Mutating a minibinder against a HEPN domain protein

The target is a HEPN domain-containing protein from Selenomonadaceae.

Target sequence: MEDKKIDFSNLEIKLAELNAQAFQRAERVCRMAADPTPDIIYSSNFRARLAAEALGVEFRDIMALNLSEFTSIVSRTLNFLLQNLGAEILDKS

Starting minibinder sequence: MSSQDLQLAIVFLFVRFMAGRSERQRRRAIRRFVRYFRRYFEGSATPDMLRLARRLERLARAPRFSEEEVLRARRELFLAAKAQ

The two are predicted to dock like this:
Amino acid sequence: MEDKKIDFSNLEIKLAELNAQAFQRAERVCRMAADPTPDIIYSSNFRARLAAEALGVEFRDIMALNLSEFTSIVSRTLNFLLQNLGAEILDKS
Amino acid sequence: MSSQDLQLAIVFLFVRFMAGRSERQRRRAIRRFVRYFRRYFEGSATPDMLRLARRLERLARAPRFSEEEVLRARRELFLAAKAQ
């Protein structure tokens, strides 16, 4: 049963609004949730939590998406990190 | 370990460095990255990448800490990883 629709059309814009504290929160929550990934930075759960922060939704709402939508959000978040933070294009302190 | 994995590790060095509240925390972010780099990426790294990782380690240990040189070395390493 579908609970709600999430609008992720502007995900990259919302990700650009995040600050370093949002990254630290997502990382800490993954560690507290006993994420089994040896390194949180490669975790799809971490990227999903970051996307949830950006979109203003619950992590469980992201995890409830169908697989196609979930992988799209996680992949787009990864691309944002590589394309926009890799060479320090965005200044968000 | 893929080129994308290395690129993401370099992004996290940047984020952890910028979130650091003190010089000690910022130096630790670099050391954590260098340890990661040696464990997972050194075997496939180009000479430029190896040189840049050693430079980051030297900067983290230098008596005078230069944030500007750290950020430049990090950016160069990211670009080298992306070009791989």

All structures and outcomes described here are predictions from a structural model, unverified by experiment.

The first step is Q4D/F78M, which is predicted to hurt binding. In the starting binder, Q4 on helix 1 and F78 on helix 4 both lean on the target's L82, and F78 also covers target G86 and A87. The mutant has no reliable bound pose, so any explanation is an inference: a charged aspartate and a flexible methionine may suit this nonpolar patch less well. The starting design remains the parent sequence, on which the next step builds.

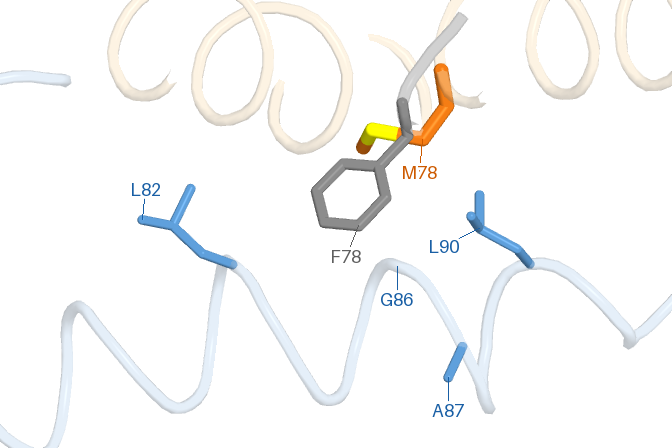
F78M is shown beside target L82, G86, A87 and L90, with the old side chain in gray, the new one in orange and target residues in blue. Only one of the repeated predictions is pictured each time, with dashes for its possible hydrogen bonds; the discussion ignores those that don't recur across predictions.

The prediction for L8K/R74K/R75K is reduced affinity, and the mutations are dropped. Binder L8, on helix 1, nestles among target Y42, L78, L81 and L82, while the two helix 4 arginines hydrogen-bond to the target backbone at G86 and A87. The model cannot place the mutant with confidence. Burying a charged lysine in a hydrophobic pocket is the obvious suspect, although the arginine swaps may also contribute.

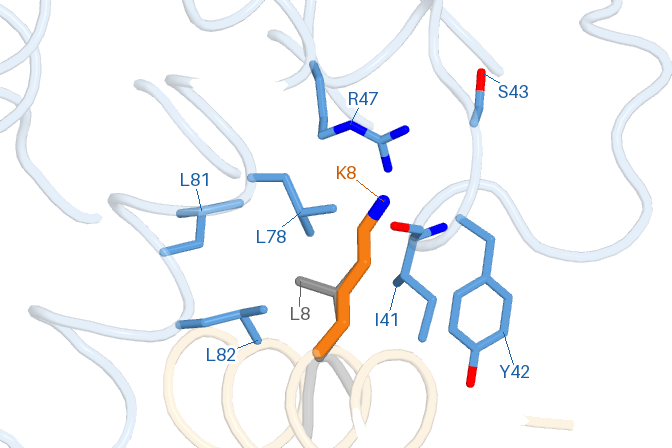
L8K is overlaid on the parent's pose, among target Y42, L78, L81 and L82.

For F41L/R75F, computed binding is weaker than for the parent sequence, which stays in place. Binder F41, on helix 2, only grazes target Y42, whereas binder R75 lies against target A87 and bonds to its backbone. A phenylalanine side chain cannot donate that hydrogen bond. This may matter, but no dependable pose emerges to confirm it.

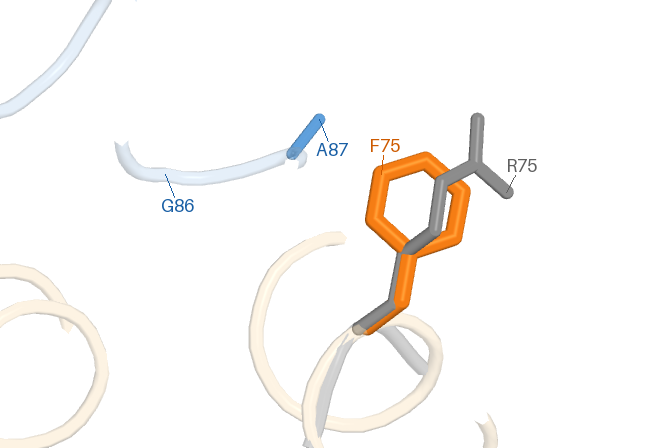
R75F is overlaid on the parent's pose, next to target G86 and A87.

Next comes V15L/R16I/A19S, which hurts binding in the model and is set aside. These helix 1 residues meet one target helix: V15 touches target F23, R16 forms a salt bridge with target E27, and A19 rests on target Q24. The mutant's placement is uncertain. Isoleucine offers the glutamate neither a charge nor a hydrogen bond, which is one plausible cost.

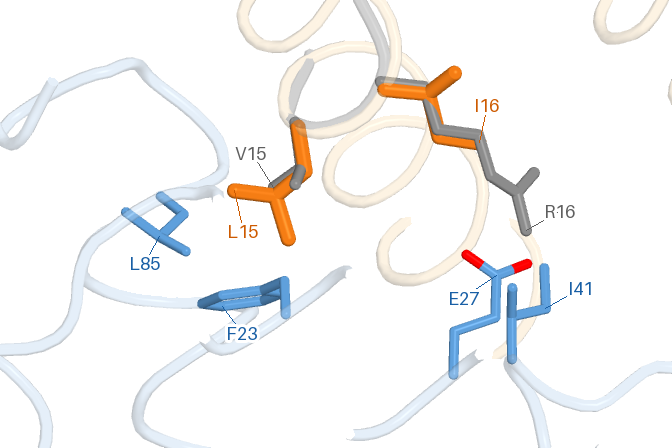
V15L and R16I are overlaid on the parent's pose, with target F23, E27, I41 and L85.

F12V/A19F is predicted to lower affinity, so the parent sequence is unchanged. On helix 1, the binder's F12 ring sits against target I41 and F46, and the small A19 fits beside target Q24. Valine may be too short to replace the ring, and phenylalanine too bulky to replace the alanine. Without a credible pose, the two effects cannot be told apart.

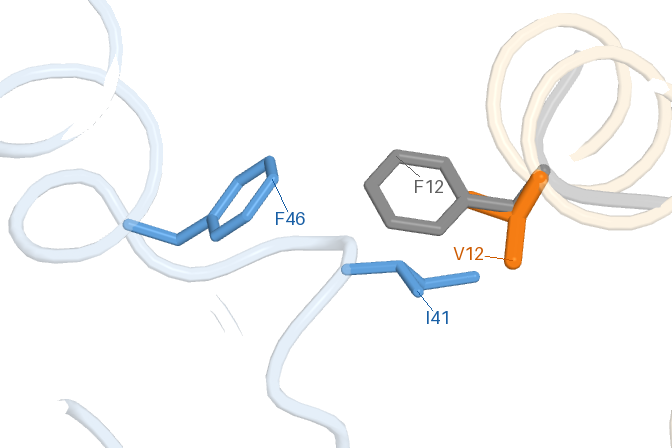
F12V is overlaid on the parent's pose, facing target I41 and F46.

With D5S/A9R/R75L, modelled binding weakens relative to the parent sequence, and nothing is kept. On helix 1, binder D5 contacts target Y42 through packing and a backbone hydrogen bond, and binder A9 brushes target I41 and Y42. The model finds no convincing arrangement for the mutant. Arginine could crowd that spot, while leucine at binder position 75 gives up the ability to bond to the backbone of target A87.

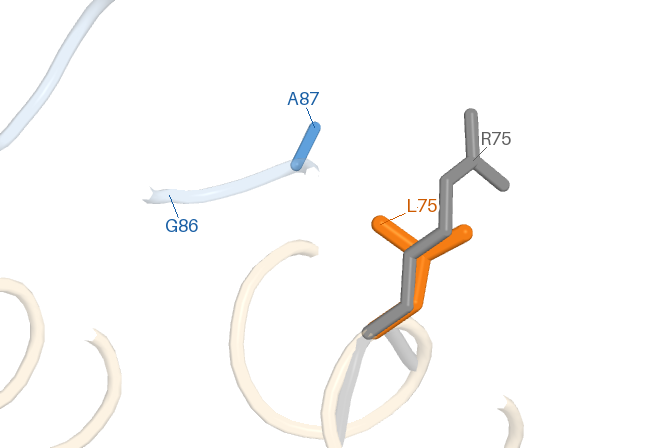
R75L is overlaid on the parent's pose, beside target G86 and A87.

The next step tests M1V/R16Y, which is predicted to help binding greatly and becomes the parent sequence. Binder Y16 replaces the salt bridge to target E27 with a hydrogen bond and also packs against that glutamate. At the binder's N-terminus, M1 lies on target Y42, but V1 makes no lasting contact.

The whole pose shifts too. Binder F14, V15 and R75 gain contacts with target I89, A20 and L90, respectively, and the binder's R74 and R75 lose their bonds to the target backbone. Tyrosine may suit the site by offering both a polar tip and a broad face, though either mutation could drive the rearrangement.

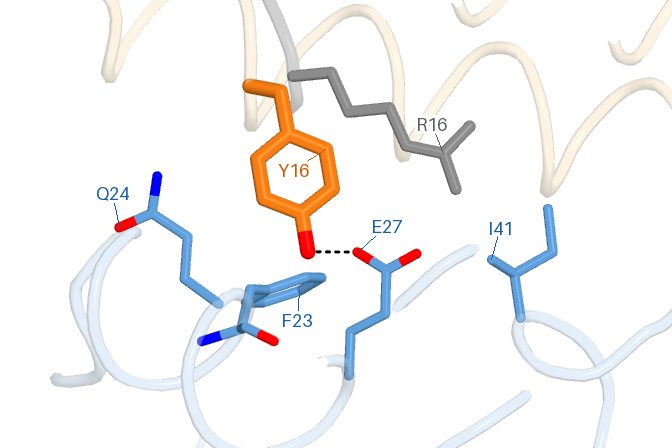
R16Y is shown with target F23, Q24, E27 and I41.

The prediction for F14Y/D48E is a large loss of affinity, and the pair is discarded. On helix 1, binder F14 rests on target I89, whereas Y14 lies against target E88. Binder position 48, on helix 3, has no stable contact either way. Binder Y36 picks up target P38, but binder D5, L8 and F78 lose their packing with target Y42, L82 and I89, respectively. That widespread loosening may explain the drop.

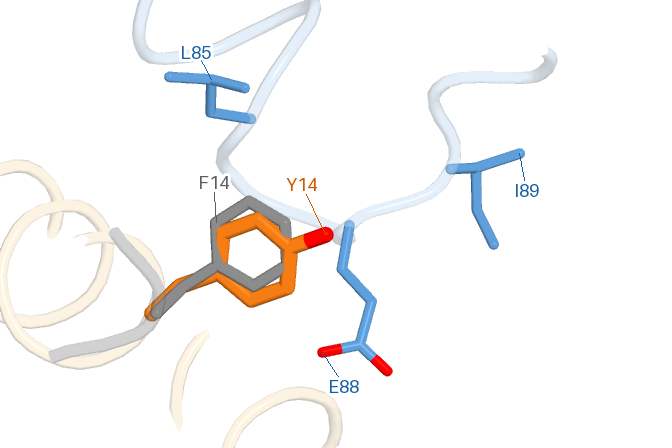
F14Y is shown beside target L85, E88 and I89.

For F14Y/Y36H/E68R, computed binding is weaker than for the parent sequence, which is retained. On helix 2, binder H36 keeps the tyrosine's contact with target I41 and adds packing and hydrogen bonds with target D39 and Y42. However, binder Y14 has no steady partner, and neither does position 68 on helix 4, before or after. Binder F78 trades target I89 and L90 for A87, and binder Y16 stops packing against target E27. These losses may outweigh the histidine's new bonds.

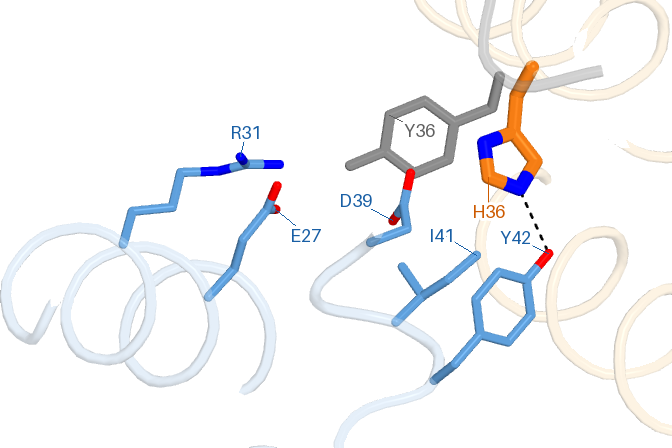
Y36H is shown with target E27, R31, D39, I41 and Y42.

Evaluating V11I/F14Y/F78M suggests that it hurts predicted binding badly, and it is not carried forward. In the parent, all three positions face the target's C-terminal helix: binder V11 on helix 1 meets target L81 and L85, F14 meets target I89, and F78 meets target G86, I89 and L90. The mutant has no trustworthy pose, perhaps because so much of one packing surface changes at once.

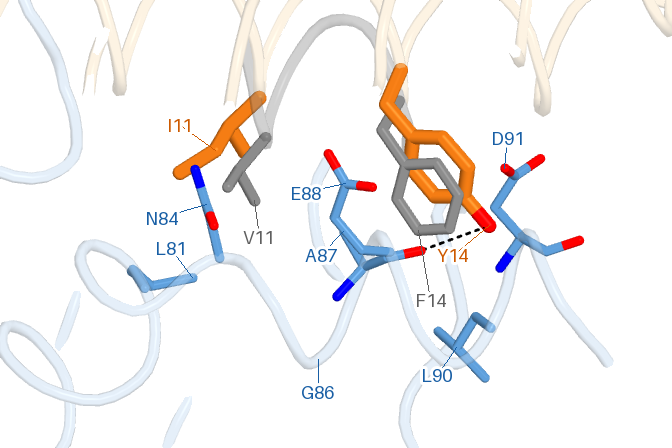
F14Y and V11I are shown with target residues including L81, G86, E88 and L90.

F14Y/F78M is also predicted to reduce affinity sharply, leaving the parent sequence as it is. Again the model cannot settle on a pose, so the previous loss does not require V11I. Both binder phenylalanines touch target I89 in the parent. Making one more polar and removing the other's ring may undermine their shared grip on that helix.

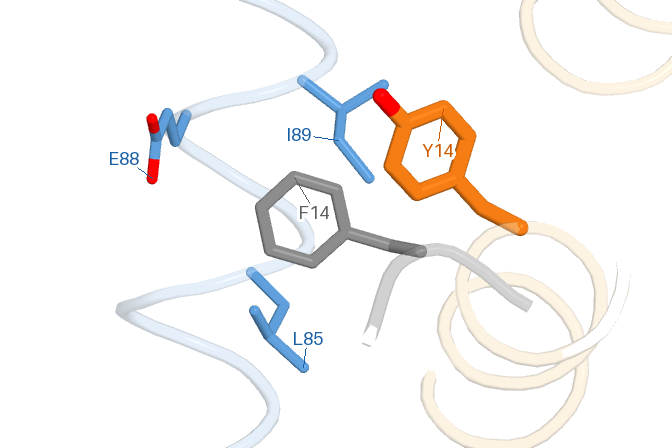
F14Y is shown near target L85, E88 and I89.

With R74M/K82R, modelled binding improves, and both helix 4 mutations join the parent sequence. The local contacts do little to explain why. Binder M74 only skims target I89, as the arginine does, and binder R82 touches target L90 less than the lysine does. The gains appear elsewhere: binder Y36 packs against target D39, and binder R75 bonds to the backbone of target L90. The benefit may therefore be indirect.

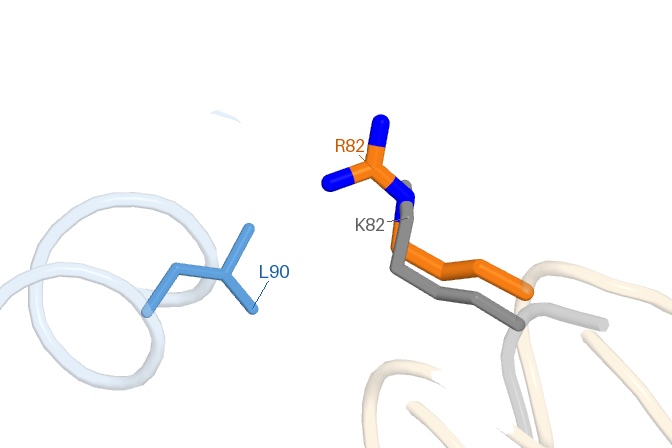
K82R is shown next to target L90.

The following step, V11I/F12R, hurts predicted binding and is dropped. Binder I11 reaches target L82 and I89 in addition to L85. Binder R12 keeps the phenylalanine's contacts with target F23 and I41 and forms a salt bridge with target E27, but it loses target F46 and sits near the positive charge of target R31. The hydrogen bond from binder Y36 to that arginine also disappears. The salt bridge and a few gains elsewhere probably cannot pay for putting a charge in a largely hydrophobic site.

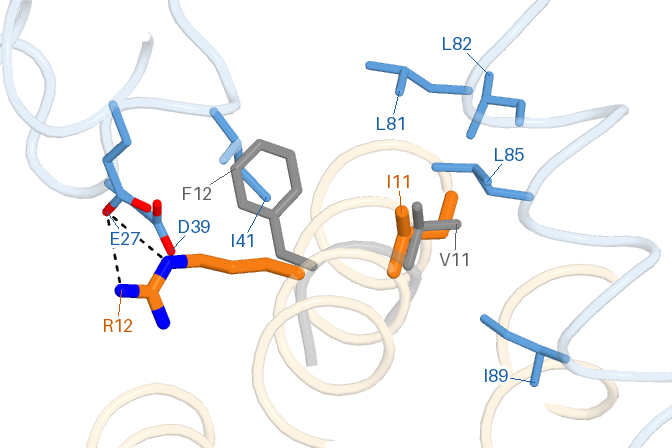
F12R and V11I are shown with target E27, I41, L82, L85 and I89.

For L71A/M74W, the prediction is much lower affinity, so the parent sequence stands. On helix 4, binder L71 and M74 make only glancing contact with target K92 and I89, respectively, yet the mutant cannot be placed reliably. Such light contacts do not explain so large an effect. Tryptophan may be too big here, or the leucine may support the binder's own fold.

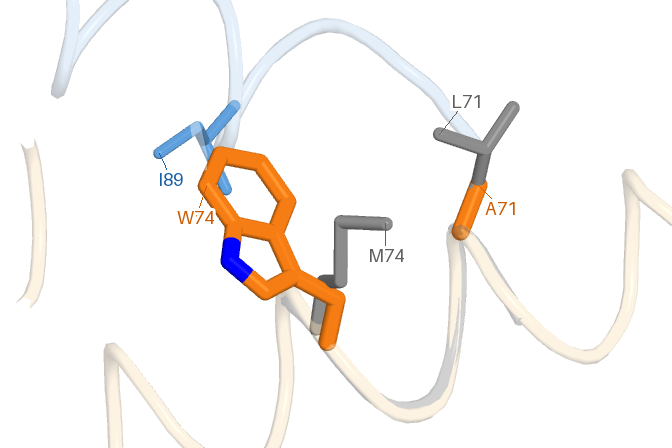
M74W and L71A are overlaid on the parent's pose, with target I89.

A19G/Y40N leaves computed binding far weaker than that of the parent sequence and is rejected. Binder A19 is just within reach of target A20, while binder Y40, on helix 2, lies across target D39 and Y42. No clear pose emerges for the mutant. Glycine tends to destabilize helices, and asparagine offers much less surface than tyrosine, so either could be responsible.

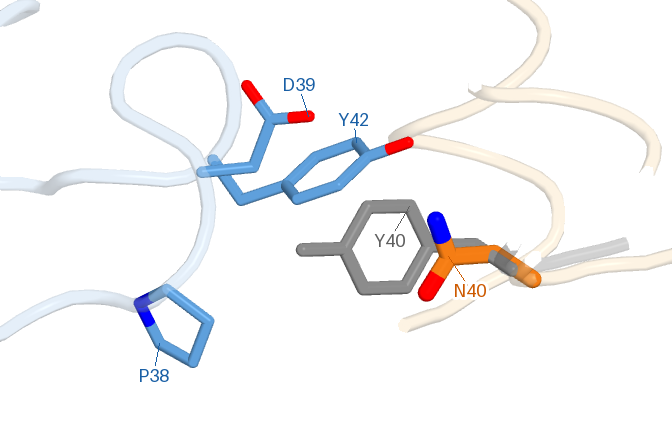
Y40N is overlaid on the parent's pose, beside target P38, D39 and Y42.

Next is V11I/F14Y/Y40R, which is predicted to hurt binding severely and is not kept. Binder I11 again adds target L82 and I89, and binder Y14 preserves the phenylalanine's packing with target E88, I89 and K92. Binder R40 exchanges packing against target D39 and Y42 for a salt bridge with D39. Despite some new contacts elsewhere, target E27 loses both its hydrogen bond from binder Y16 and its salt bridge with binder R32, and Y16 comes away from target Q24. Stripping the glutamate of these partners is a likely cost.

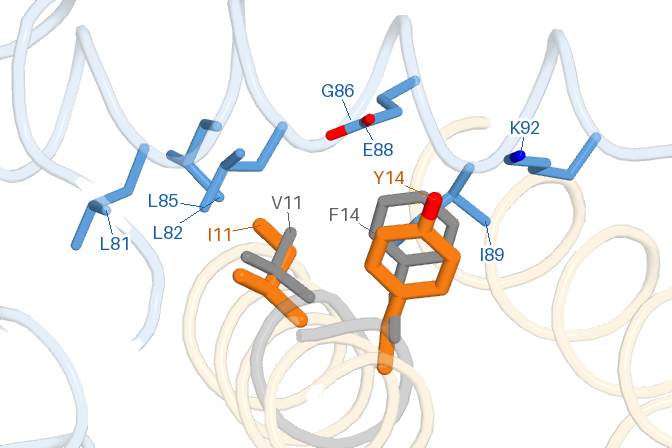
V11I and F14Y are shown along target L82, L85, E88, I89 and K92.

F14Y/Y36H/Y40R is predicted to enhance affinity, and all three mutations enter the parent sequence. Binder Y14 keeps the packing of F14 and uses its hydroxyl to bond to target E88. Binder H36 gives up the tyrosine's contacts with target R31 and D39, stays on target I41, and both touches and hydrogen-bonds to target Y42. Binder R40 still lies against Y42 and forms a salt bridge with target D39, as binder R39 now does too.

Each of these mutations has already appeared in a losing combination. This variant differs from the previous one only in keeping V11 and adding H36, and here target E27 retains its partners. One reading is that binder H36 and R40 work as a pair, with histidine engaging target Y42 while arginine takes the aspartate, but no variant isolates that effect.

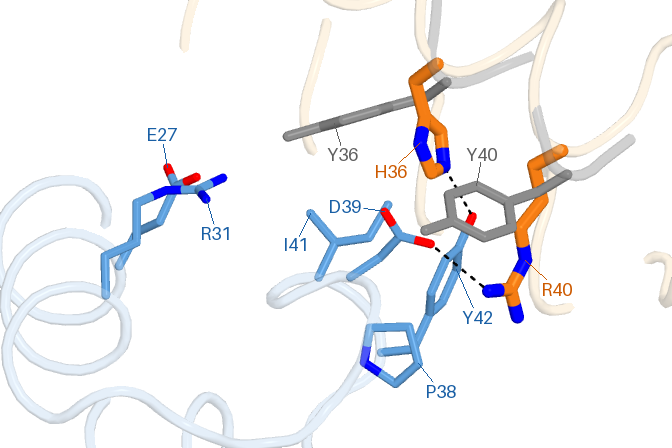
Y36H and Y40R are shown with target R31, D39, I41 and Y42.

For V11I/F12M/R39A, modelled binding weakens relative to the parent sequence, which is retained. Binder I11 and Q7 gain contact with target L82, and binder M12 reaches the same target residues as the phenylalanine: F23, I41 and F46. On helix 2, binder A39 loses the salt bridge to target D39. That is the most visible cost, although a flexible methionine may also fill the site less well than a ring.

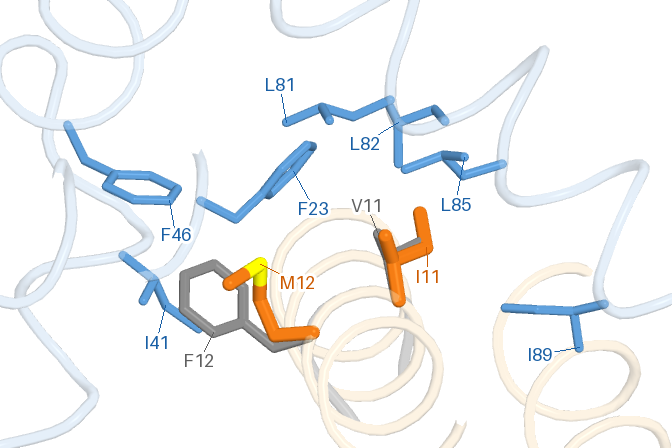
F12M and V11I are shown with target F23, I41, F46, L82 and L85.

The best design overall carries M1V/F14Y/R16Y/Y36H/Y40R/R74M/K82R. It is predicted to bind far better than the starting design, and its interface is modelled with confidence.

Final sequence: VSSQDLQLAIVFLYVYFMAGRSERQRRRAIRRFVRHFRRRFEGSATPDMLRLARRLERLARAPRFSEEEVLRAMRELFLAARAQ

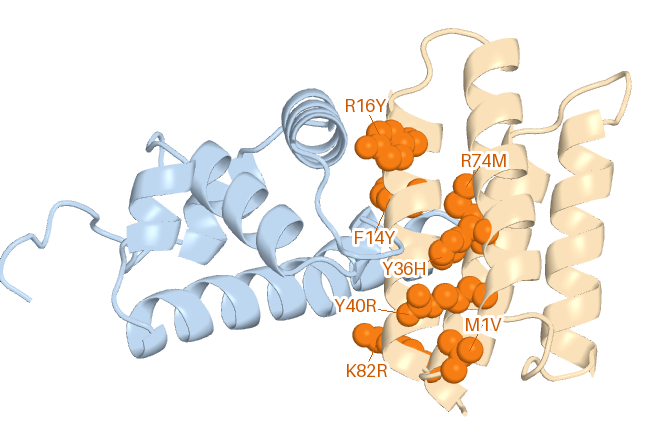
The final complex is shown with the target in pale blue, the binder in pale orange and the side chains that differ from the start as orange spheres.

For this target, the predictions favor a hydrophobic center on binder helix 1. L8 fits among target Y42, L78, L81 and L82, V11 meets target L85, the F12 ring sits against target F23, I41 and F46, and V15 covers target A20 and F23. From helix 4, an aromatic F78 lies over target G86, I89 and L90, supported by binder R75, which rests on L90 and bonds to target S93.

Around that center, the predictions favor side chains that pair with the target's polar groups. Binder tyrosines 14 and 16 both pack and hydrogen-bond, with target E88 and E27, respectively. Helix 2 supplies a histidine at 36 for target Y42, an arginine at 32 for target E27, and arginines at 39 and 40 for target D39.

The model disfavors variants that put a charge at binder position 8 or 12, remove the ring at 12 or 78, replace A19 or R75, or take away the polar partners of target E27. Every variant with V11I also loses, even when it adds contacts. Because all these mutations come in groups, the lessons apply most safely to combinations, and the same mutation can fare differently with different neighbors.